Q: How can a small binder grip a helical surface that is greasy in one spot and charged in the next?

A: That is the problem posed by this acyl carrier protein from Nostocaceae. Small hydrophobic side chains lie close to serines, acids and a lysine, so a binder has to bury grease without stranding charge. The binder here is a nanobody, whose CDR loops do most of the touching. Every structure and every verdict below is computed, not observed at the bench, and whether any design truly binds is unknown. Residues are numbered straight along each chain, not by an antibody scheme. Each trial alters the incumbent, the best design so far.

Target sequence: MLAPVHEILAKLGAMNLSDRQAALISYLQEQIAQTLGINTWQLDIQQPLNYMGIDSLIAVKLRNRLRTDLKVDIAAVKFMEDSSITGLATQISEQLTAMTSVSQIPNWDEQELAQTNLSQQEWLEGEL
Starting nanobody, the first incumbent: QVQLVESGGGLVRTGGSLRLSCAASGSNFYIVIAKWYRQAPGLQREWIATIYSDGRIDYASSVEGRFTGSRENEETVYLYLNNLEPEDTAVYYCEVLILKTLEDYWGQGTQVTVSS

A model of the two together, with the target as the first chain:
């Protein structure tokens, strides 16, 4: 991974929803293809995930990659259901939106908060 | 390091066709979104098409029906230029969003010249 997780999350949060959806779809295509040992172009992003040959071990690997790369928690069973890559990308996007609205302030959307000291802690790579 | 190369330009007669390509060199570089632009001398850069990873392609009205985008793989996209007119003469650029960095990269451009 060339970019730190903190920086990736900030970029995803700043994207418009259409671009974020496209990025998440591409990420899922890459991760699923790598795990299944196939080319990304062999994946139909609209086809249900349960047709892709994802077993429980693969599903756990994919969930763990999402936790590591994006700090999102998707139940492993979601990778074995009849939702699609596009549907899963939407669920991840909703989680990312919820994360930025709760307590995590990695990009200071209200830039004036940094003035109050308490913004002095810096989000470390890998800690988000 | 991502290096973005446009190619496929050249001199062509009115009514002719060209295929432009835009390739991101290097392993593990996945194009999320590719956008094609063109710029004639003295004019502002004009958006032509956007190719998304979800299979959708948007076109500017000025080229819809004549130009067709496609994606060969995660590192390469094409723009097919058909029924070219002298007004299509420009330097054509691609701009890509790369998955691993989530940054936009521009190529240096490829010249398309349409003769009467």
């Amino acid at each position: 991974m060339l970019a730190p997780v903190h920086e990736i999350l900030a970029k995803l949060g700043a994207m418009n929803l259409s671009d974020r959806q496209a990025a998440l779809i591409s990420y899922l295509q890459e991760q699923i293809a790598q795990t299944l040992g196939i080319n990304t172009w062999q994946l139909d992003i609209q086809q249900p995930l349960n047709y892709m040959g994802i077993d429980s071990l693969i599903a756990v690997k994919l969930r763990n990659r999402l936790r590591t790369d994006l700090k999102v928690d998707i139940a492993a069973v979601k990778f074995m259901e009849d939702s699609s890559i596009t549907g899963l990308a939407t669920q991840i996007s909703e989680q990312l939106t919820a994360m930025t609205s709760v307590s995590q302030i990695p990009n200071w959307d209200e830039q004036e908060l940094a003035q109050t000291n308490l913004s002095q802690q810096e989000w470390l790579e890998g800690e988000l | 390091q991502v290096q973005l190369v446009e190619s496929g330009g050249g001199l062509v007669r009115t009514g002719g066709s060209l295929r432009l390509s835009c390739a991101a060199s290097g392993s593990n570089f996945y194009i999320v979104i590719a956008k094609w632009y063109r710029q004639a001398p003295g004019l502002q850069r004009e958006w032509i098409a956007t190719i998304y990873s979800d299979g959708r392609i948007d076109y500017a009205s000025s080229v819809e029906g004549r130009f067709t985008g496609s994606r060969e793989n995660e590192e390469t996209v094409y723009l097919y230029l058909n029924n070219l007119e002298p007004e299509d003469t420009a330097v054509y650029y691609c701009e890509v969003l790369i998955l691993k960095t989530l940054e936009d990269y521009w190529g240096q451009g490829t010249q398309v010249t349409v003769s009467s």

Trial 1: isoleucine 31 to glycine, leucine 99 to arginine

Q: In the incumbent, Ile31 in CDR1 has no steady target contact, while Leu99 in CDR3 rests against the target's Ser26, Tyr27 and Glu30. Is the variant with both changes predicted to bind the target more strongly?

A: No, it appears to bind far more weakly, and the incumbent stays. The model finds no reliable placement for either new residue. Arginine gives up leucine's greasy surface, which may hurt, but the two changes came together and neither can be blamed alone.

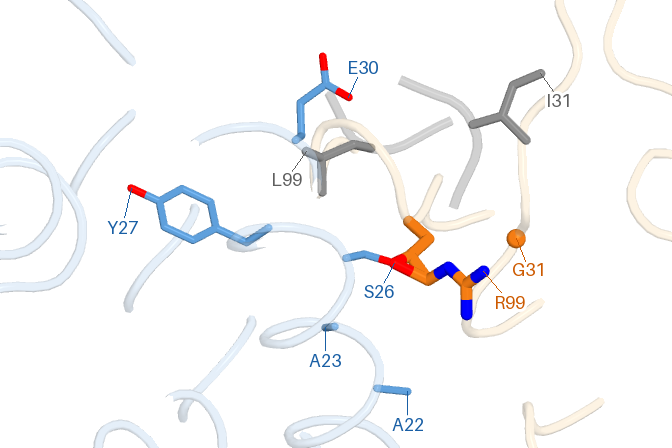
Isoleucine 31 to glycine and leucine 99 to arginine, with the old side chains gray, the new ones orange and the target's Ala22, Ala23, Ser26, Tyr27 and Glu30 blue. Throughout, dashed lines are the polar contacts of just the one model drawn; a bond that most other predictions lack is treated as absent in the text.

Trial 2: leucine 99 to methionine

Q: Leu99 again starts out against the target's Ser26, Tyr27 and Glu30. Is the methionine variant expected to keep, gain or lose binding?

A: It is likely to lose binding, so leucine stays. No dependable pose emerges for Met99. Methionine is also greasy and similar in size, so the contacts leave this loss unexplained.

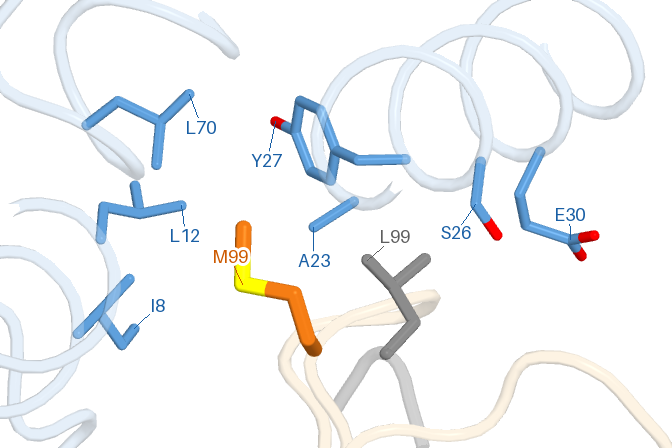
Leucine 99 to methionine, drawn with the target's Ser26, Tyr27, Glu30 and neighboring residues.

Trial 3: lysine 100 to arginine

Q: Lys100, in CDR3, only grazes the target's Met1 and Ala3. Is this binder predicted to improve with arginine there?

A: It appears not; predicted binding worsens and the incumbent is kept. The model cannot settle Arg100 at the interface. The positive charge is preserved and the old contact was slight, so the contacts offer no clear reason.

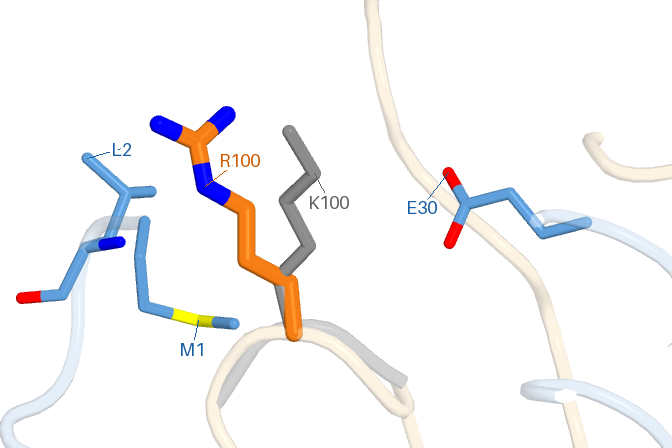
Lysine 100 to arginine, laid onto the earlier design's pose near the target's Met1, Leu2 and Glu30.

Trial 4: lysine 100 to tyrosine

Q: The same lysine, with its glancing touch on the target's Met1 and Ala3, now gives way to an aromatic ring. Does this change reduce the binder's predicted affinity?

A: Yes, affinity seems to decrease, and lysine remains. Tyr100 has no trustworthy position in the model. As with arginine, the contacts do not say why.

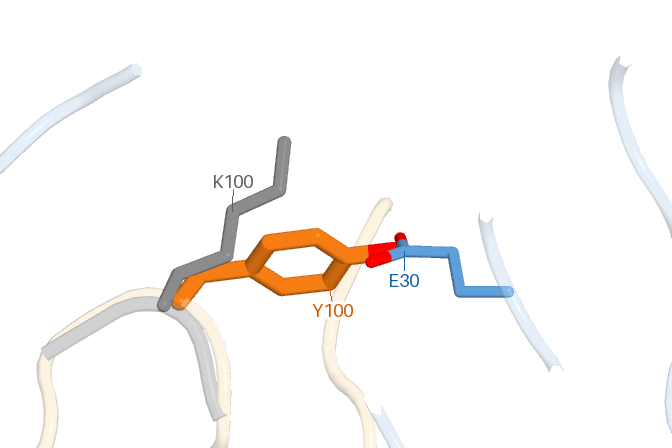
Lysine 100 to tyrosine, laid onto the earlier design's pose beside the target's Glu30.

Trial 5: isoleucine 33 to asparagine

Q: Ile33, in CDR1, lies against the target's Asp19 and Ala22. Is the asparagine variant predicted to bind more strongly?

A: No, it appears to bind more weakly, so isoleucine stays. Asn33 is left without a convincing pose. A polar amide probably makes a poorer partner for Ala22 than a greasy side chain does.

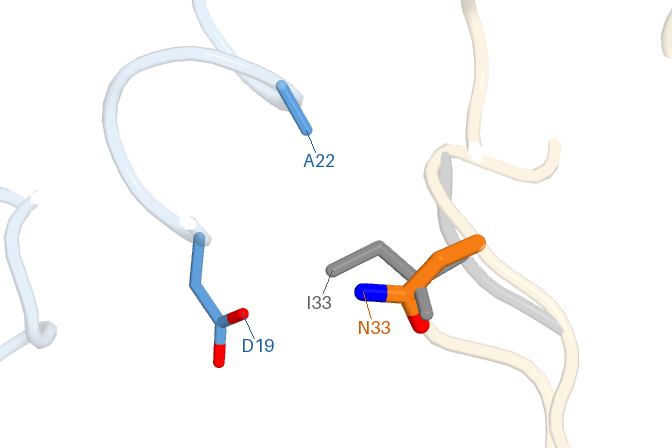
Isoleucine 33 to asparagine, laid onto the earlier design's pose at the target's Asp19 and Ala22.

Trial 6: tyrosine 30 to leucine

Q: Tyr30, in CDR1, covers the target's Ser26 and Thr40 and hydrogen-bonds to Gln29. Is the leucine variant expected to keep, gain or lose binding?

A: It is likely to lose binding, and tyrosine is retained. The model has no firm placement for Leu30. Leucine's side chain cannot hydrogen-bond, which may matter among such polar neighbors.

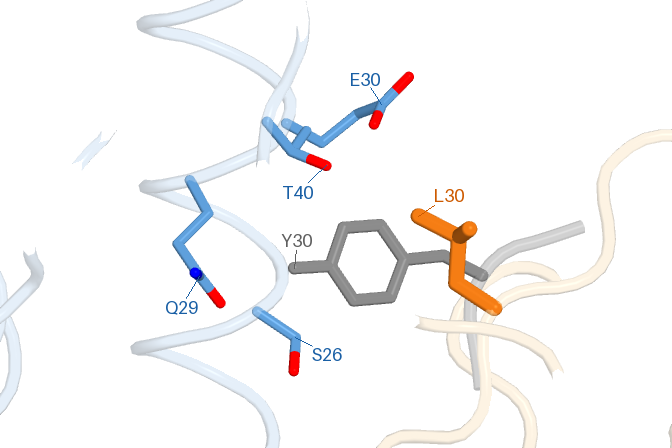
Tyrosine 30 to leucine, with the target's Ser26, Gln29, Glu30 and Thr40.

Trial 7: isoleucine 33 to proline, leucine 99 to arginine

Q: Ile33 touches the target's Asp19 and Ala22; Leu99 touches its Ser26, Tyr27 and Glu30. Is this binder predicted to improve when both change?

A: It appears not; predicted binding worsens, and neither change is adopted. Neither residue is placed with any certainty. Two greasy contacts are disturbed at once, so the loss cannot be divided between them.

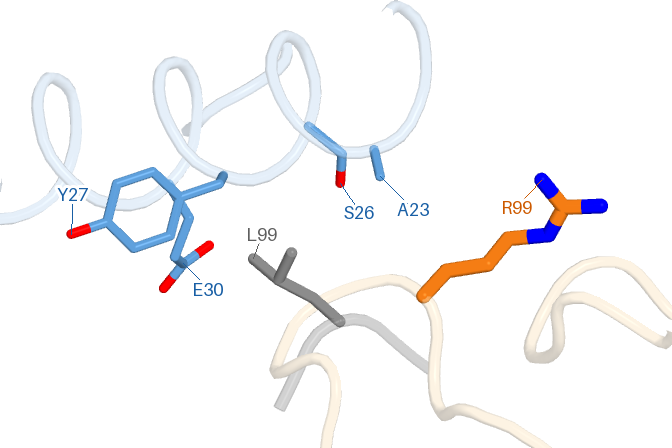
Leucine 99 to arginine from this pair, with the target's Ala23, Ser26, Tyr27 and Glu30.

Trial 8: serine 53 to tyrosine

Q: Ser53, in CDR2, hydrogen-bonds to the target's Ser26. Does putting tyrosine there reduce the binder's predicted affinity?

A: Yes, affinity seems to decrease, and serine stays. The model is unsure where Tyr53 belongs. The ring is far larger than serine's side chain and may simply be too big for the spot.

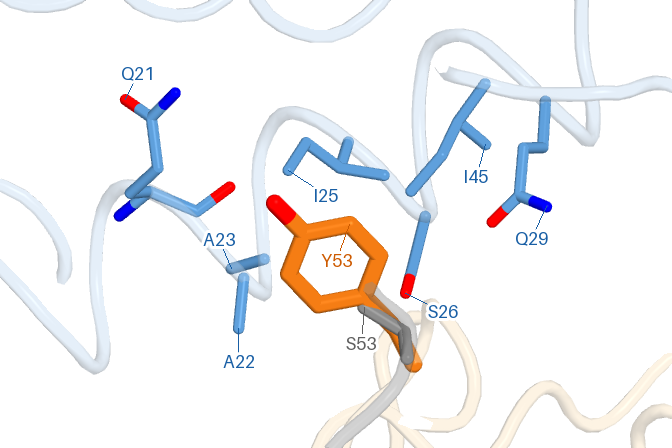
Serine 53 to tyrosine, laid onto the earlier design's pose among target residues including Ala22, Ile25, Ser26 and Gln29.

Trial 9: serine 53 to asparagine

Q: The starting point is the same serine, bonded to the target's Ser26. Is the asparagine variant predicted to bind more strongly?

A: Yes, it appears to bind more strongly, and it becomes the new incumbent. Asn53 keeps the hydrogen bond to Ser26, adds one to the backbone of Ala22, and lies against Ala22 and Ile25. A modest amide seems able to add contacts while staying compact.

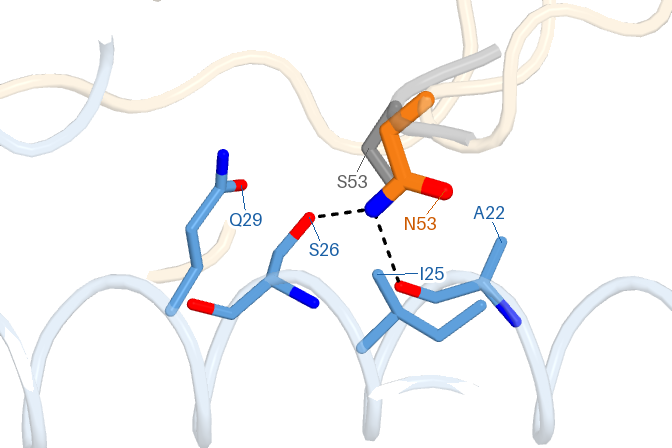
Serine 53 to asparagine, with the target's Ala22, Ile25, Ser26 and Gln29.

Trial 10: arginine 56 to glutamate

Q: Arg56, in CDR2, makes only light contact with the target's Ser18. Is the glutamate variant expected to keep, gain or lose binding?

A: It is likely to lose binding, by a large margin, so arginine stays. Glu56 gets no credible pose. The change reverses a charge, and the target's Asp19 follows Ser18 directly in sequence, so repulsion is one possible cause.

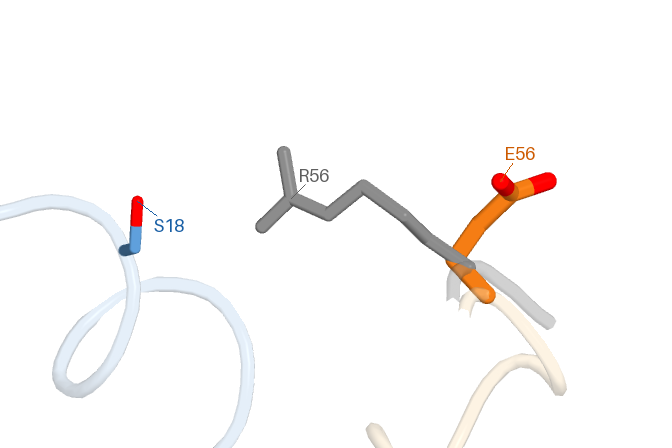
Arginine 56 to glutamate, beside the target's Ser18.

Trial 11: lysine 35 to phenylalanine

Q: Lys35, in CDR1, has no steady contact with the target in the incumbent. Is this binder predicted to improve with phenylalanine?

A: It appears not; predicted binding worsens greatly, and lysine is kept. The model cannot place Phe35 with assurance. The contacts do not account for so large a drop, though losing a positive charge on a site that includes Asp19 may contribute.

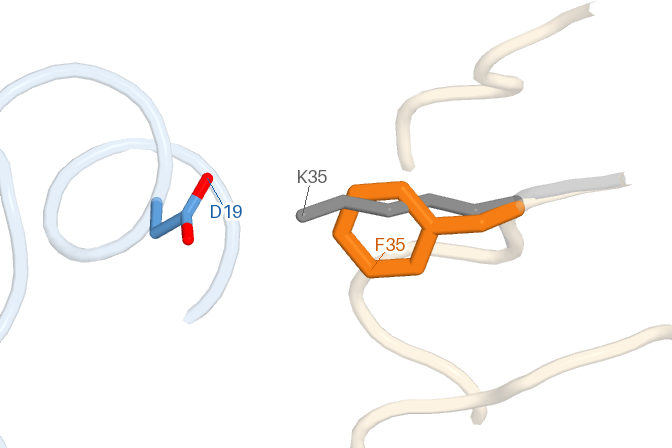
Lysine 35 to phenylalanine, laid onto the earlier design's pose near the target's Asp19.

Trial 12: threonine 101 to aspartate

Q: Thr101, in CDR3, uses its backbone to hydrogen-bond to the target's Lys11. Does aspartate reduce the binder's predicted affinity?

A: No, affinity seems to increase, and aspartate joins the incumbent. The backbone bond to Lys11 persists, and elsewhere the binder's Arg56 gains a hydrogen bond to the target's Ser18. A negative charge close to Lys11 may also help.

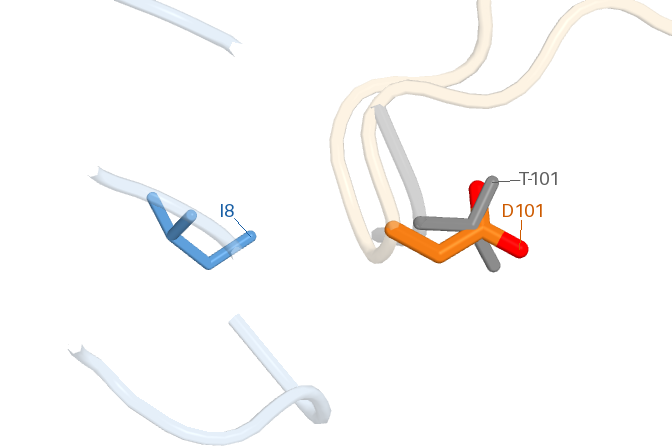
Threonine 101 to aspartate, with the target's Ile8.

Trial 13: tyrosine 30 to arginine, isoleucine 33 to valine

Q: Tyr30 now lies against the target's Glu30 and Thr40, and Ile33 against its Asp19 and Ala22. Is the variant with both changes predicted to bind more strongly?

A: Yes, it appears to bind more strongly, and both changes are carried forward. Arg30 forms a salt bridge with the target's Glu30 and hydrogen bonds to Gln29 and the backbone of Ser26, while touching Ser26 and Thr40. Val33 keeps only Asp19. Elsewhere, Lys35 gains a salt bridge with Asp19 and Tyr52 reaches Ser18. The new charge pairing is a likely help, but the trial does not separate the two changes.

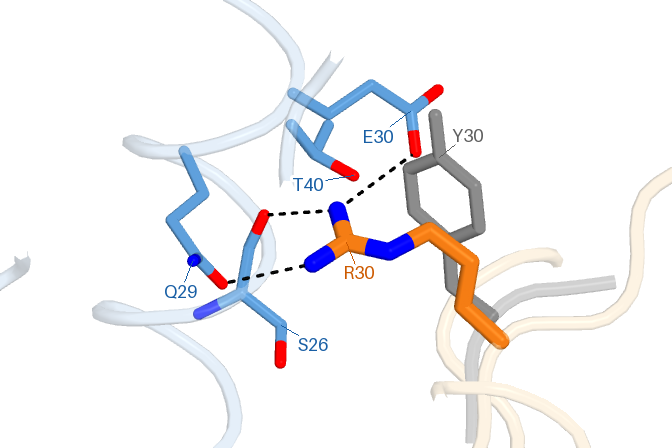
Tyrosine 30 to arginine, with the target's Ser26, Gln29, Glu30 and Thr40.

Trial 14: leucine 97 to tyrosine

Q: Leu97, in CDR3, nestles against the target's Met15. Is the tyrosine variant expected to keep, gain or lose binding?

A: It is likely to lose binding, and heavily; leucine stays. Tyr97 still meets Met15, Lys100 gains a backbone bond to the target's Ala3, and Leu102 gains Ala23, but Val33 loses Asp19. The bulkier ring may be disturbing its surroundings.

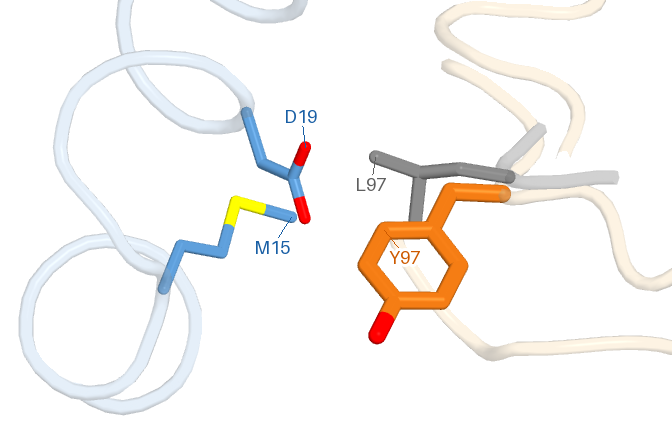
Leucine 97 to tyrosine, with the target's Met15 and Asp19.

Trial 15: aspartate 101 to tryptophan

Q: Asp101 holds the backbone hydrogen bond to the target's Lys11. Is this binder predicted to improve with tryptophan?

A: It appears not; predicted binding worsens and aspartate remains. Trp101 keeps the backbone bond and adds contact with the target's Ala3. That extra surface seems not to make up for losing a negative charge near Lys11.

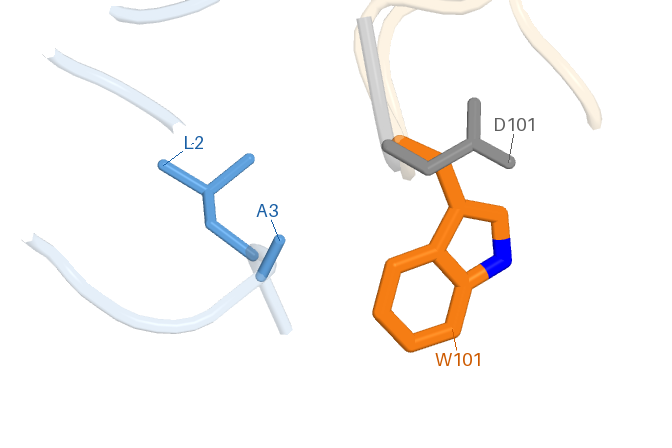
Aspartate 101 to tryptophan, with the target's Leu2 and Ala3.

Trial 16: tyrosine 52 to asparagine, leucine 102 to valine

Q: Tyr52, in CDR2, touches the target's Ser18; Leu102, in CDR3, covers its Ile8, Lys11, Leu12 and Met15. Does changing both reduce the binder's predicted affinity?

A: Yes, affinity seems to decrease sharply, and the incumbent is unchanged. Neither replacement has a settled pose. Both side chains shrink, so lost surface is a plausible cause, but the shares of blame are unknown.

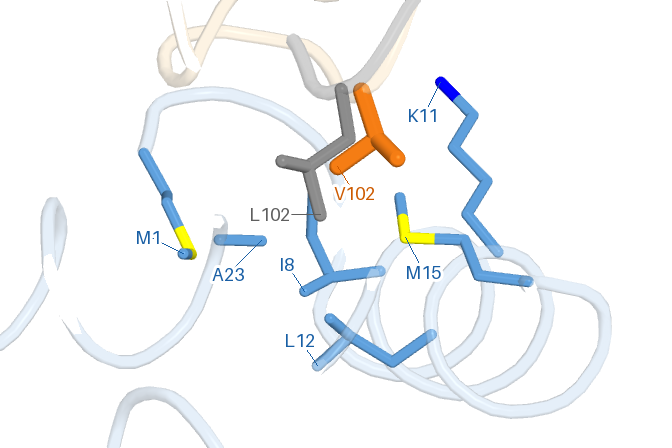
Leucine 102 to valine from this pair, laid onto the earlier design's pose near target residues including Ile8, Lys11, Leu12 and Met15.

Trial 17: arginine 30 to lysine

Q: Arg30 has its salt bridge to the target's Glu30, hydrogen bonds to Gln29 and the Ser26 backbone, and contact with Ser26 and Thr40. Is the lysine variant predicted to bind more strongly?

A: No, it appears comparable, so arginine stays. Lys30 keeps the salt bridge and lies along Glu30, but the other contacts go, and Leu99 loses its touch on Glu30. The shared positive charge may be what matters most here.

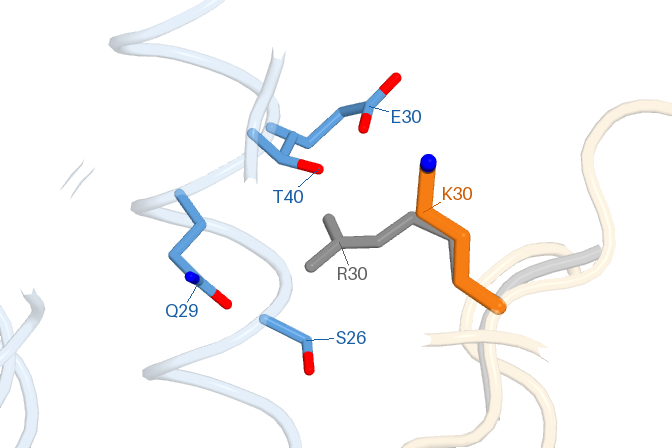
Arginine 30 to lysine, with the target's Ser26, Gln29, Glu30 and Thr40.

Trial 18: leucine 99 to tyrosine

Q: Leu99 still sits against the target's Ser26, Tyr27 and Glu30. Is the tyrosine variant expected to keep, gain or lose binding?

A: It is likely to gain binding, and tyrosine enters the incumbent. Tyr99 keeps all three neighbors and adds the target's Val5, while Asp54 gains Ile25. In exchange, Arg30 loses its bond to Gln29 and its packing on Ser26, and Leu102 loses Leu12. The larger aromatic surface probably outweighs those losses.

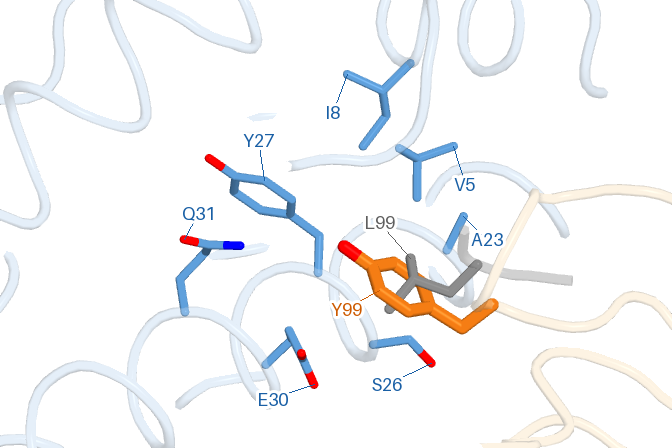
Leucine 99 to tyrosine, with target residues including Val5, Ser26, Tyr27 and Glu30.

The best design

Q: Which design finishes as the best, and what does it carry?

A: It is the variant from the last trial, with Arg30, Val33, Asn53, Tyr99 and Asp101. It is predicted to bind far more strongly than the starting nanobody, through an interface the model places with confidence.

Best design: QVQLVESGGGLVRTGGSLRLSCAASGSNFRIVVAKWYRQAPGLQREWIATIYNDGRIDYASSVEGRFTGSRENEETVYLYLNNLEPEDTAVYYCEVLIYKDLEDYWGQGTQVTVSS

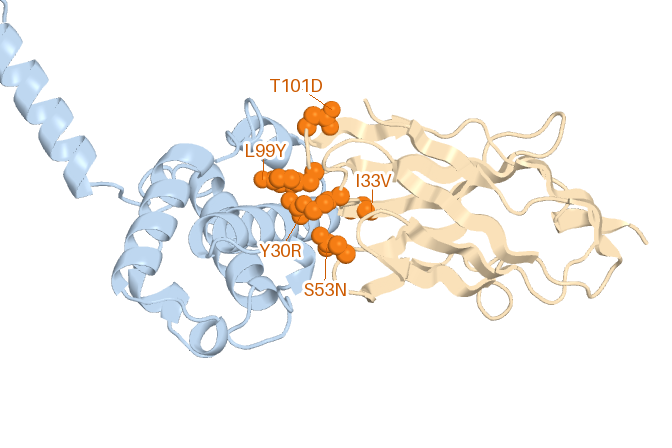
The whole final complex, with the target pale blue, the binder pale orange and the side chains that differ from the start as orange spheres.

What this target wants

Q: Which binder positions carry the interface, and what should each one hold?

A: The predictions favor a positive charge at position 30, facing the target's Glu30; arginine and lysine look equivalent, while leucine loses. At 53 they favor asparagine, compact and polar, over serine or bulky tyrosine. At 99 they favor tyrosine over leucine, and methionine does worse than leucine; arginine there fails only alongside other changes. At 101 they favor aspartate near Lys11, over threonine or tryptophan.

Q: What is best left alone or avoided?

A: The predictions favor keeping Leu97 against Met15, Lys35 near Asp19, and Arg56 near Ser18. Lys100 also seems best kept, for reasons the contacts do not show. Position 33 appears to want a greasy side chain rather than asparagine, though valine's own merit is untested because it arrived with Arg30. Tyr52 and Leu102 are worth keeping as a pair, since only their joint replacement was tried. Overall, avoid reversing charge beside the target's acids, and do not assume that a larger side chain is a better one: tyrosine appears to help at 99 and to hurt at 53 and 97.